The target is a DUF2255 family protein from Lactobacillaceae.

Target sequence: MKIKVDERKKVMSNWINEELNEFDKAPTLQNKPLNDDGATFEEENPVWEVVANDKLYIRGAKGTQDTKWYIAGVKNGGQVGLNGKNYNVKYVPVKDKSEIDAVTAAFNKKYEGQYPIDLMVSDKVALATVELVKQ

Starting minibinder sequence: MIKELKEINDKQIDLFEKYGEGGKKEMMELVEQAIKILEIAVDSGKYSESDRERLLESIDDNLFIVRAPNNSEKKMKKLKKIKELLEEVDKNN

Folding the sequences together gives this model.
Amino acid sequence: MKIKVDERKKVMSNWINEELNEFDKAPTLQNKPLNDDGATFEEENPVWEVVANDKLYIRGAKGTQDTKWYIAGVKNGGQVGLNGKNYNVKYVPVKDKSEIDAVTAAFNKKYEGQYPIDLMVSDKVALATVELVKQ
Amino acid sequence: MIKELKEINDKQIDLFEKYGEGGKKEMMELVEQAIKILEIAVDSGKYSESDRERLLESIDDNLFIVRAPNNSEKKMKKLKKIKELLEEVDKNN
Repeated sequence: MKIKVDERKKVMSNWINEELNEFDKAPTLQNKPLNDDGATFEEENPVWEVVANDKLYIRGAKGTQDTKWYIAGVKNGGQVGLNGKNYNVKYVPVKDKSEIDAVTAAFNKKYEGQYPIDLMVSDKVALATVELVKQ
Repeated sequence: MIKELKEINDKQIDLFEKYGEGGKKEMMELVEQAIKILEIAVDSGKYSESDRERLLESIDDNLFIVRAPNNSEKKMKKLKKIKELLEEVDKNN
């Protein structure tokens, strides 16, 4: 009998609950997409992040065509940083409408009343939703 | 559009020099005004590709001002960078 399959599925490609709680509490994470050389990162830039359904998400504030970290991150992967820790991630575009809507709800809940929430939940920016998949 | 953006940027620099993070509410209002105009300018079709990139960078720098944790030196550098970007766009147009 295999006793560890469920534990491996819980940890594989997913964040653990402690990490998700830290991201959920933090107002920003440090976003470090890899340059095209595959070896260097851009300077750290803070971005808003949300947790929904045990997954971590960010959005490109200038949309999919004009957000440099979205283009670089989707292409090359990178790291995200929080509280002195760095995590290797893939940047996976979210295309499912119900998943995008859940992320919009999470942004509205976390950042209610804070500028620029209206930008971050706009149609253009919602289409630039990315799941950060822990590697 | 560029003249108004330069006026907003001057107000941002003055506000931050006087109050730093203590003027955050007023800074967020100025950032909102700037980004609304910048989005219109970026989508207007009136600017060269290089000037359009300067306007997009100005959006990034404005977002940094309101999102970043306390880092007054880096925020002031970003505000001054916005000034340089807007001066170049104005000169070219």

All structures and outcomes here are computed predictions, not experimental measurements.

Is R52E a predicted gain or a loss for binding, given that R52 on the binder's third helix forms a salt bridge with target D66?

Seemingly a large loss. The mutant cannot be placed reliably on the target, probably because glutamate sets one negative charge against another.

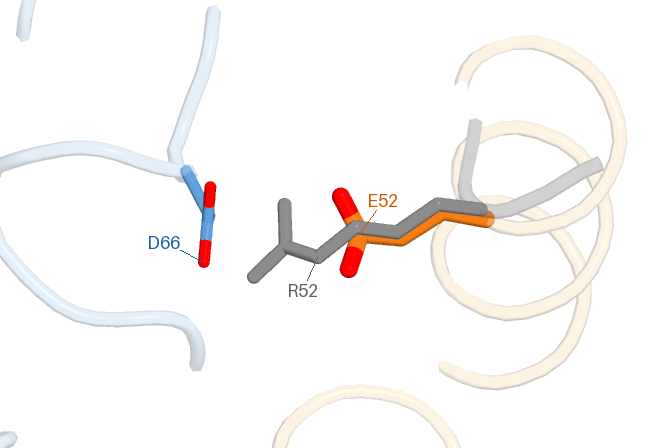
R52E beside target D66, with the old side chain gray, the new one orange and the target blue. Each close-up shows one of several predicted models, with close polar atoms joined by dashes; the text counts only contacts that most of the models share.

Binder E32, on the second helix, lies against target Y115. Is predicted binding preserved in the E32G mutant?

Preserved and improved, so this becomes the parent sequence. Glycine only grazes Y115, and binder I35 loses its contact there, while binder E39 and R67 gain contacts with target L119 and V47, respectively. Removing the side chain may let the helices settle differently.

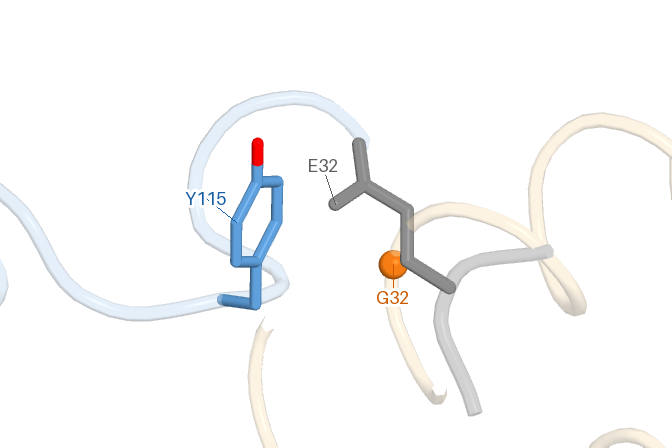
E32G beside target Y115.

Do Q12E, E39F and V66P together raise predicted binding? In the binder, Q12 on the first helix has no stable target contact, E39 on the second meets target L119, and V66 on the third brushes target Y115.

They do, and all three are carried forward. F39 rests against target K62 and L119, E12 and P66 make no lasting contact, and binder K78 gains a salt bridge with target E43. Some contacts disappear, including the bridge from binder D43 to target K124. The ring plausibly suits leucine and lysine's hydrocarbon stem, but this mutant alone cannot apportion credit.

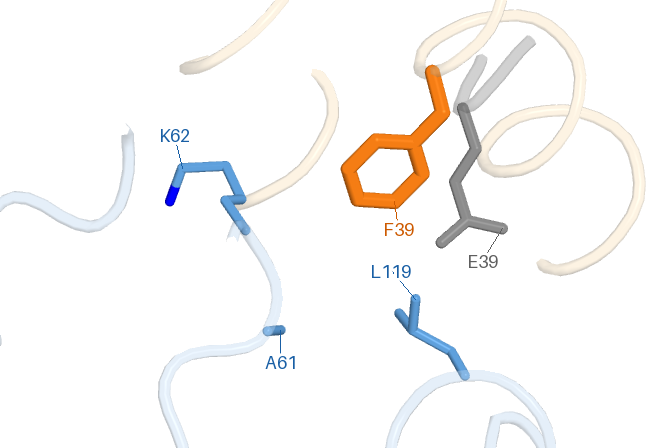
E39F with target A61, K62 and L119.

Does L63F, at a third-helix position that lightly touches target A61 and P116, reduce predicted binding?

Yes, it reduces it. Phenylalanine makes fuller contact with both residues, so added contact is not enough; the ring may be too bulky here.

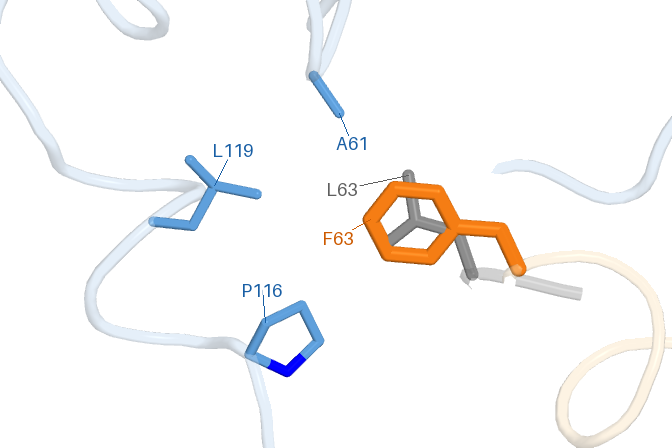
L63F with target A61, P116 and L119.

Binder F64, also on the third helix, sits against target P46. Is F64L expected to improve, impair or maintain binding?

It likely impairs it. Leucine still meets P46, but binder R67 loses that contact and binder K78 loses its bridge to target E43. Aromatic faces often stack well on proline, which may explain the preference.

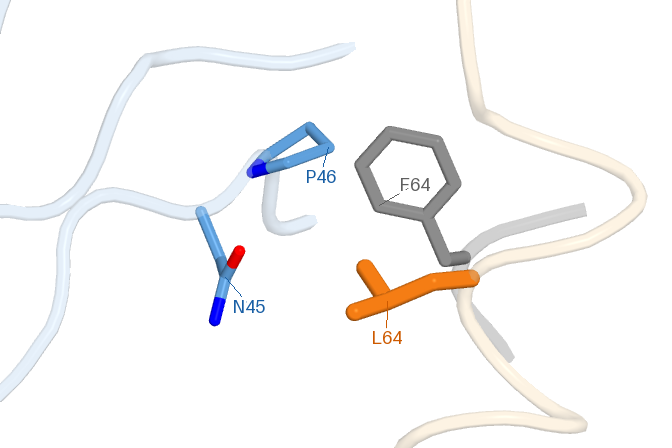
F64L with target N45 and P46.

A68T replaces a binder loop residue that just reaches target P46. Which is predicted to bind more tightly, the mutant or the parent sequence?

Neither; they look equivalent, and the parent sequence stays. Threonine touches P46 just as lightly. The bridge from binder K78 to target E43 disappears, suggesting that it is dispensable.

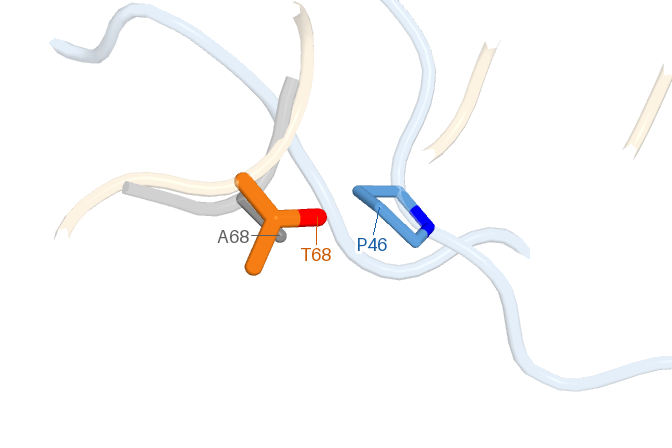
A68T beside target P46.

Would L56H be a gain or a loss for predicted binding, where the binder's third-helix leucine lies against target K62 and D66?

Seemingly neither; it is a wash, and leucine stays. Histidine keeps the D66 contact and makes a backbone hydrogen bond with K62. That bond may offset the accompanying loss of the salt bridge between binder R52 and target D66.

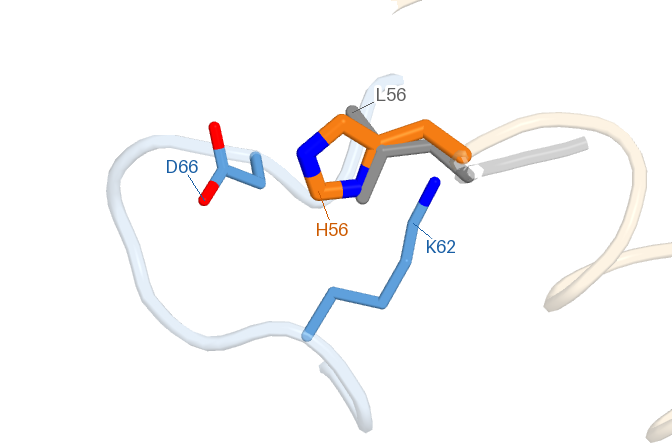
L56H with target K62 and D66.

Is modelled binding preserved when R52H replaces the binder arginine that pairs with target D66?

No, it is greatly reduced. Histidine finds no stable partner on the target. Being shorter and mostly uncharged, it probably cannot reproduce arginine's attraction to the aspartate.

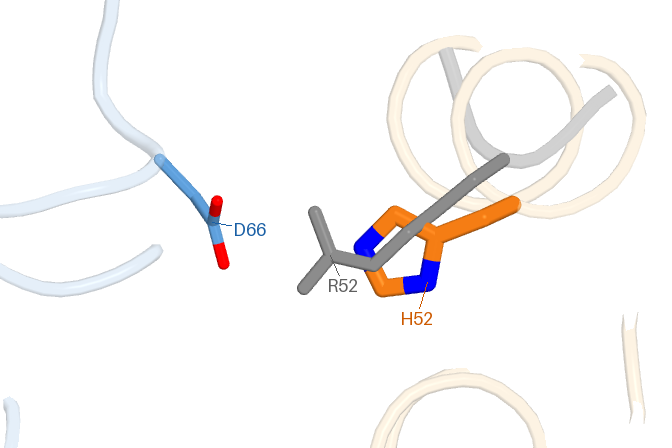
R52H beside target D66.

Binder P69 sits in a loop with no lasting target contact. Does P69Q raise predicted binding?

It does, and the replacement joins the parent sequence. Glutamine reaches target P27, adding a contact with no others lost. Its longer side chain probably extends the interface, although freeing the loop from proline's constraint could also help.

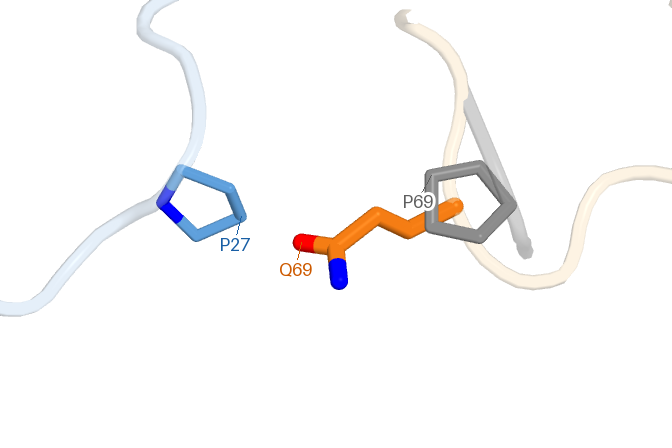
P69Q beside target P27.

Does R52K, which keeps a positive charge at the binder position bridging to target D66, reduce predicted binding?

Yes, it reduces it. Lysine holds no steady contact with the target. The penalty is milder than with glutamate or histidine, suggesting that charge helps but that arginine's reach and forked hydrogen-bonding tip matter too.

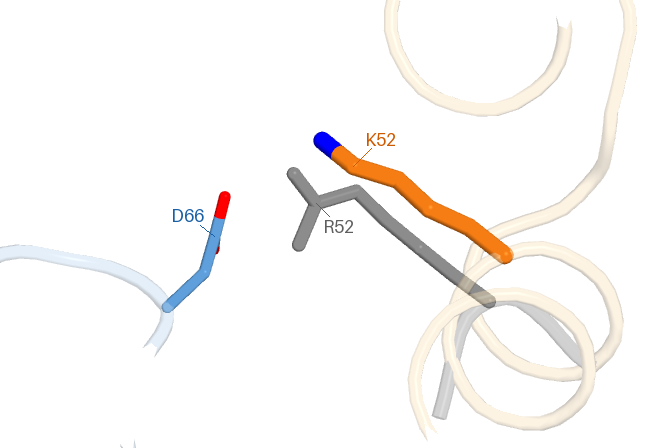
R52K beside target D66.

Binder P66 skims target Y115 in the current parent sequence. Should P66V, a return to the starting residue, be expected to improve, impair or maintain binding?

It likely impairs it. Valine skims Y115 in the same way, so the contacts do not explain the difference. The reversal does support a contribution from proline, perhaps through the backbone shape near the end of the third helix.

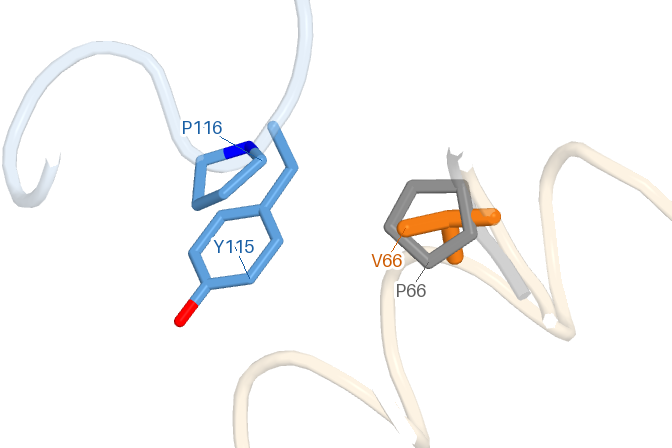
P66V with target Y115 and P116.

A68K puts lysine at the binder loop position that grazes target P46. Which has the tighter predicted binding, this mutant or the parent sequence?

The parent sequence, by a wide margin. The new lysine has no stable contact, and the binder shifts on the target. It gains contacts with target L119 and K124, but binder I35, E53 and L56 part from target Y115, K68 and K62, respectively. Since threonine is tolerated, lysine's length or charge may be the difficulty.

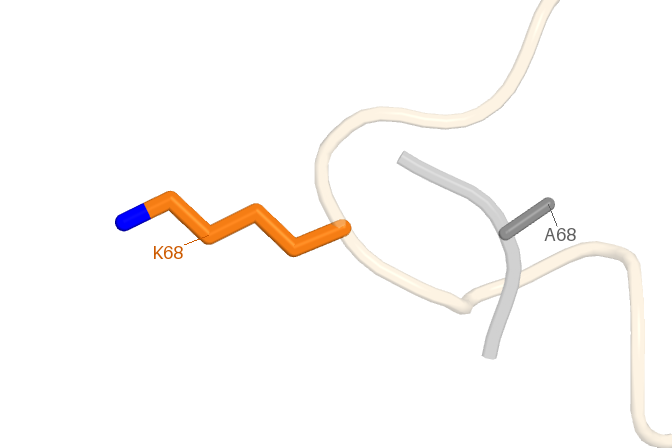
A68K, with the old binder laid onto the new pose.

Are R52V, L56A and K78Q together a predicted gain or a loss? Binder R52 pairs with target D66, L56 lies against target K62 and D66, and K78 on the fourth helix pairs with target E43.

Seemingly a large loss. No reliable bound arrangement emerges. The other R52 mutants make losing arginine a plausible cause, but the effects of these three replacements cannot be separated.

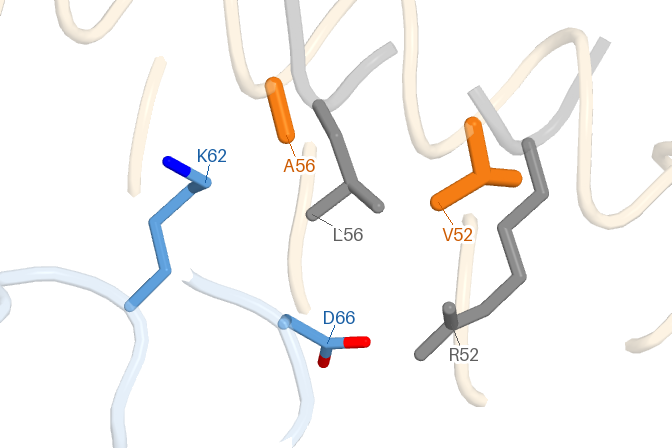
L56A and R52V with target K62 and D66, the mutant laid onto the earlier design's pose.

Is predicted binding preserved with F39L, E53T and L56F? Binder F39 meets target K62 and L119, third-helix E53 forms a salt bridge with target K68, and L56 meets target K62 and D66.

No, it is sharply reduced. L39 only brushes L119 and T53 has no steady partner, although F56 keeps both neighbors. Binder R67 gains target T28 and W48, while binder I35, R52 and Q69 lose their contacts. Poorer packing and missing salt bridges probably combine, with no single replacement isolated.

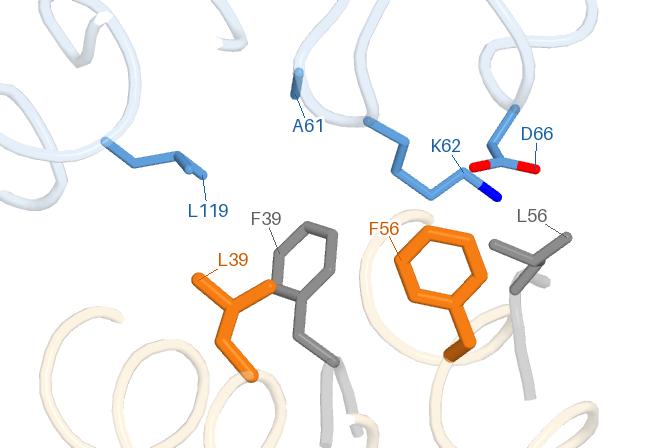
L56F and F39L with target A61, K62, D66 and L119.

Do I35R, F39Y and L63F raise computed binding? Binder I35 rests on target Y115 and F39 on target K62 and L119, while L63 lightly touches target A61, P116 and L119.

They don't; they lower it greatly, leaving no dependable placement on the target. L63F is already unfavorable alone in an earlier parent sequence, and adding a charge and a hydroxyl at largely nonpolar contacts may compound the problem.

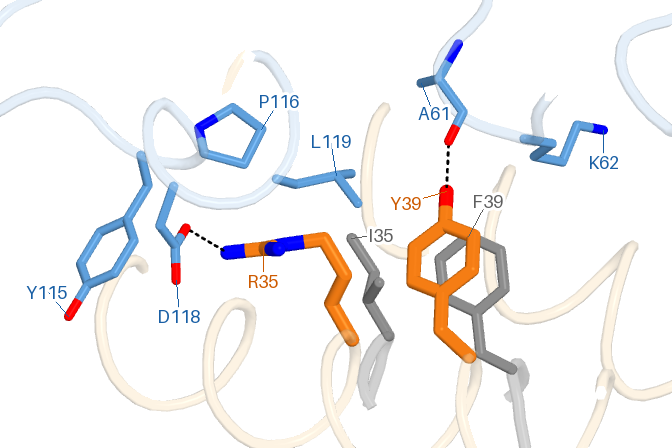
F39Y and I35R with target A61, K62, Y115, P116, D118 and L119.

Does F39E, which restores the starting glutamate where the binder's ring meets target K62 and L119, reduce predicted binding?

Yes, it reduces it. Glutamate hardly reaches L119, and binder I35 and Q69 lose target Y115 and P27, although binder D43 regains its bridge to target K124. This reversal isolates a benefit from phenylalanine and suggests that the site prefers nonpolar packing to an acid, despite the nearby lysine.

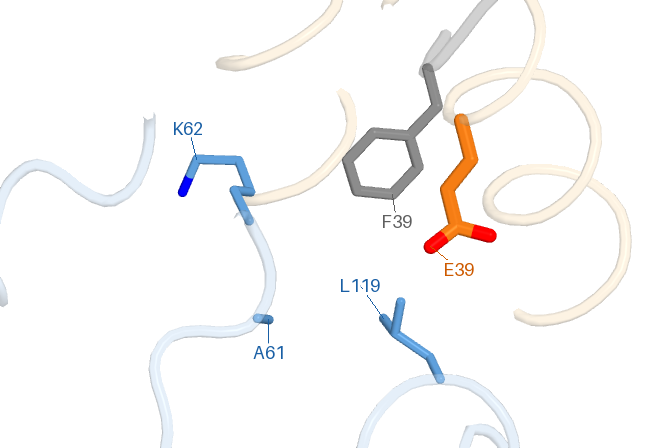
F39E with target A61, K62 and L119.

Is L56K expected to improve, impair or maintain binding, given that binder L56 lies across target K62 and D66?

It likely impairs it severely. Lysine keeps both contacts and forms its own salt bridge with D66, but the bridges from binder R52 to target D66 and binder E53 to target K68 vanish. Mostly neutral histidine is tolerated here, so a full positive charge may compete with R52 and repel the target's lysines.

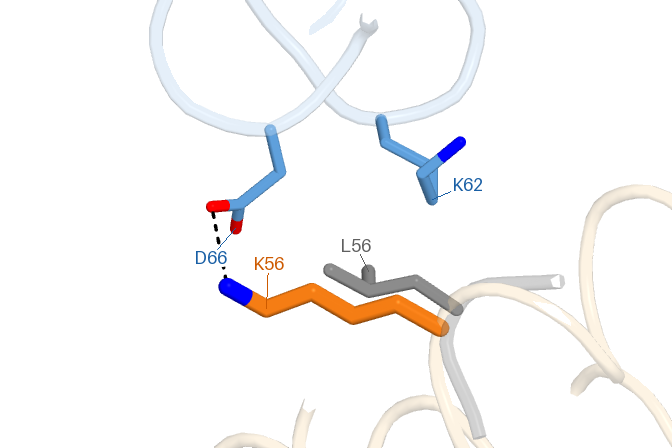
L56K with target K62 and D66.

Which is predicted to bind more tightly, the parent sequence or a mutant with M28Q, G32S and F39Q? On the binder's second helix, M28 now has no stable contact, G32 grazes target Y115, and F39 meets target K62 and L119.

The parent sequence, by far. Q28 and S32 both settle against Y115, but Q39 merely brushes target A61, and binder Q69 loses target P27. Binder D43 again bridges to target K124. Losing the ring and crowding Y115 may both contribute, though their shares are unknown.

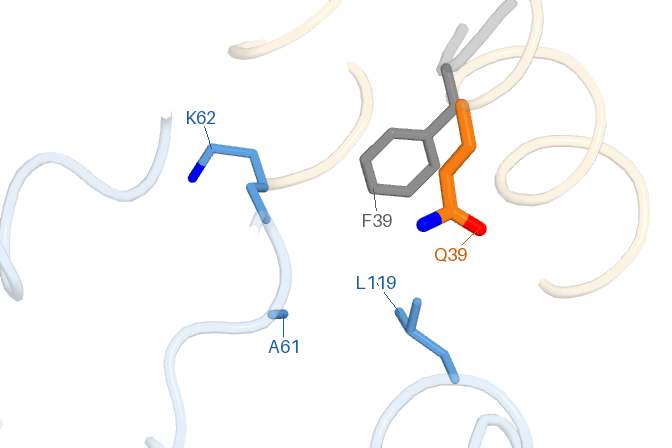
F39Q with target A61, K62 and L119.

Which design comes out best overall?

It carries Q12E, E32G, E39F, V66P and P69Q. Its interface is confidently modelled, and it is predicted to bind far better than the starting design.

Final sequence: MIKELKEINDKEIDLFEKYGEGGKKEMMELVGQAIKILFIAVDSGKYSESDRERLLESIDDNLFIPRAQNNSEKKMKKLKKIKELLEEVDKNN

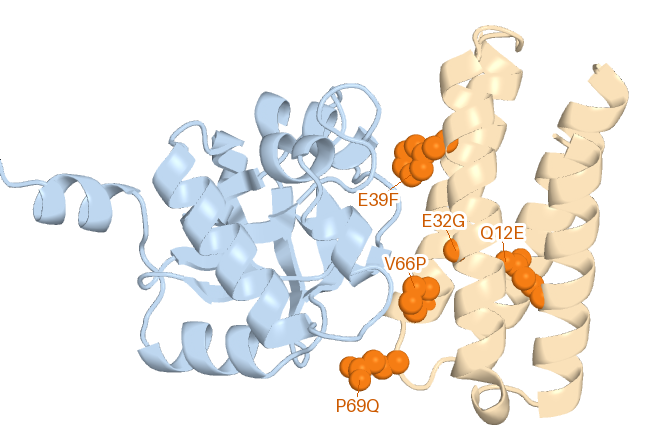
The final complex, with the target pale blue, the binder pale orange and the side chains that differ from the start as orange spheres.

What does this target want from a binder?

The predictions favor arginine at binder position 52 facing target D66, phenylalanine at 39 against target K62 and L119, and phenylalanine at 64 against target P46. Position 56 accepts leucine or histidine. They also favor glycine at 32, proline at 66, alanine or threonine at 68, and glutamine at 69 reaching target P27. Other modelled contacts, never tested singly, call for nonpolar I35 and I59 against target Y115 and K62, and acidic E53 and D60 opposite target K68 and K62. Binder R67 also rests on target P46, while the bridge from binder K78 appears optional.

The predictions argue against replacing binder R52, even with lysine, against lysine at 56 or 68, against phenylalanine at 63, and against giving up either ring at 39 or 64. An added contact or salt bridge does not ensure better predicted binding, especially when it displaces existing ones.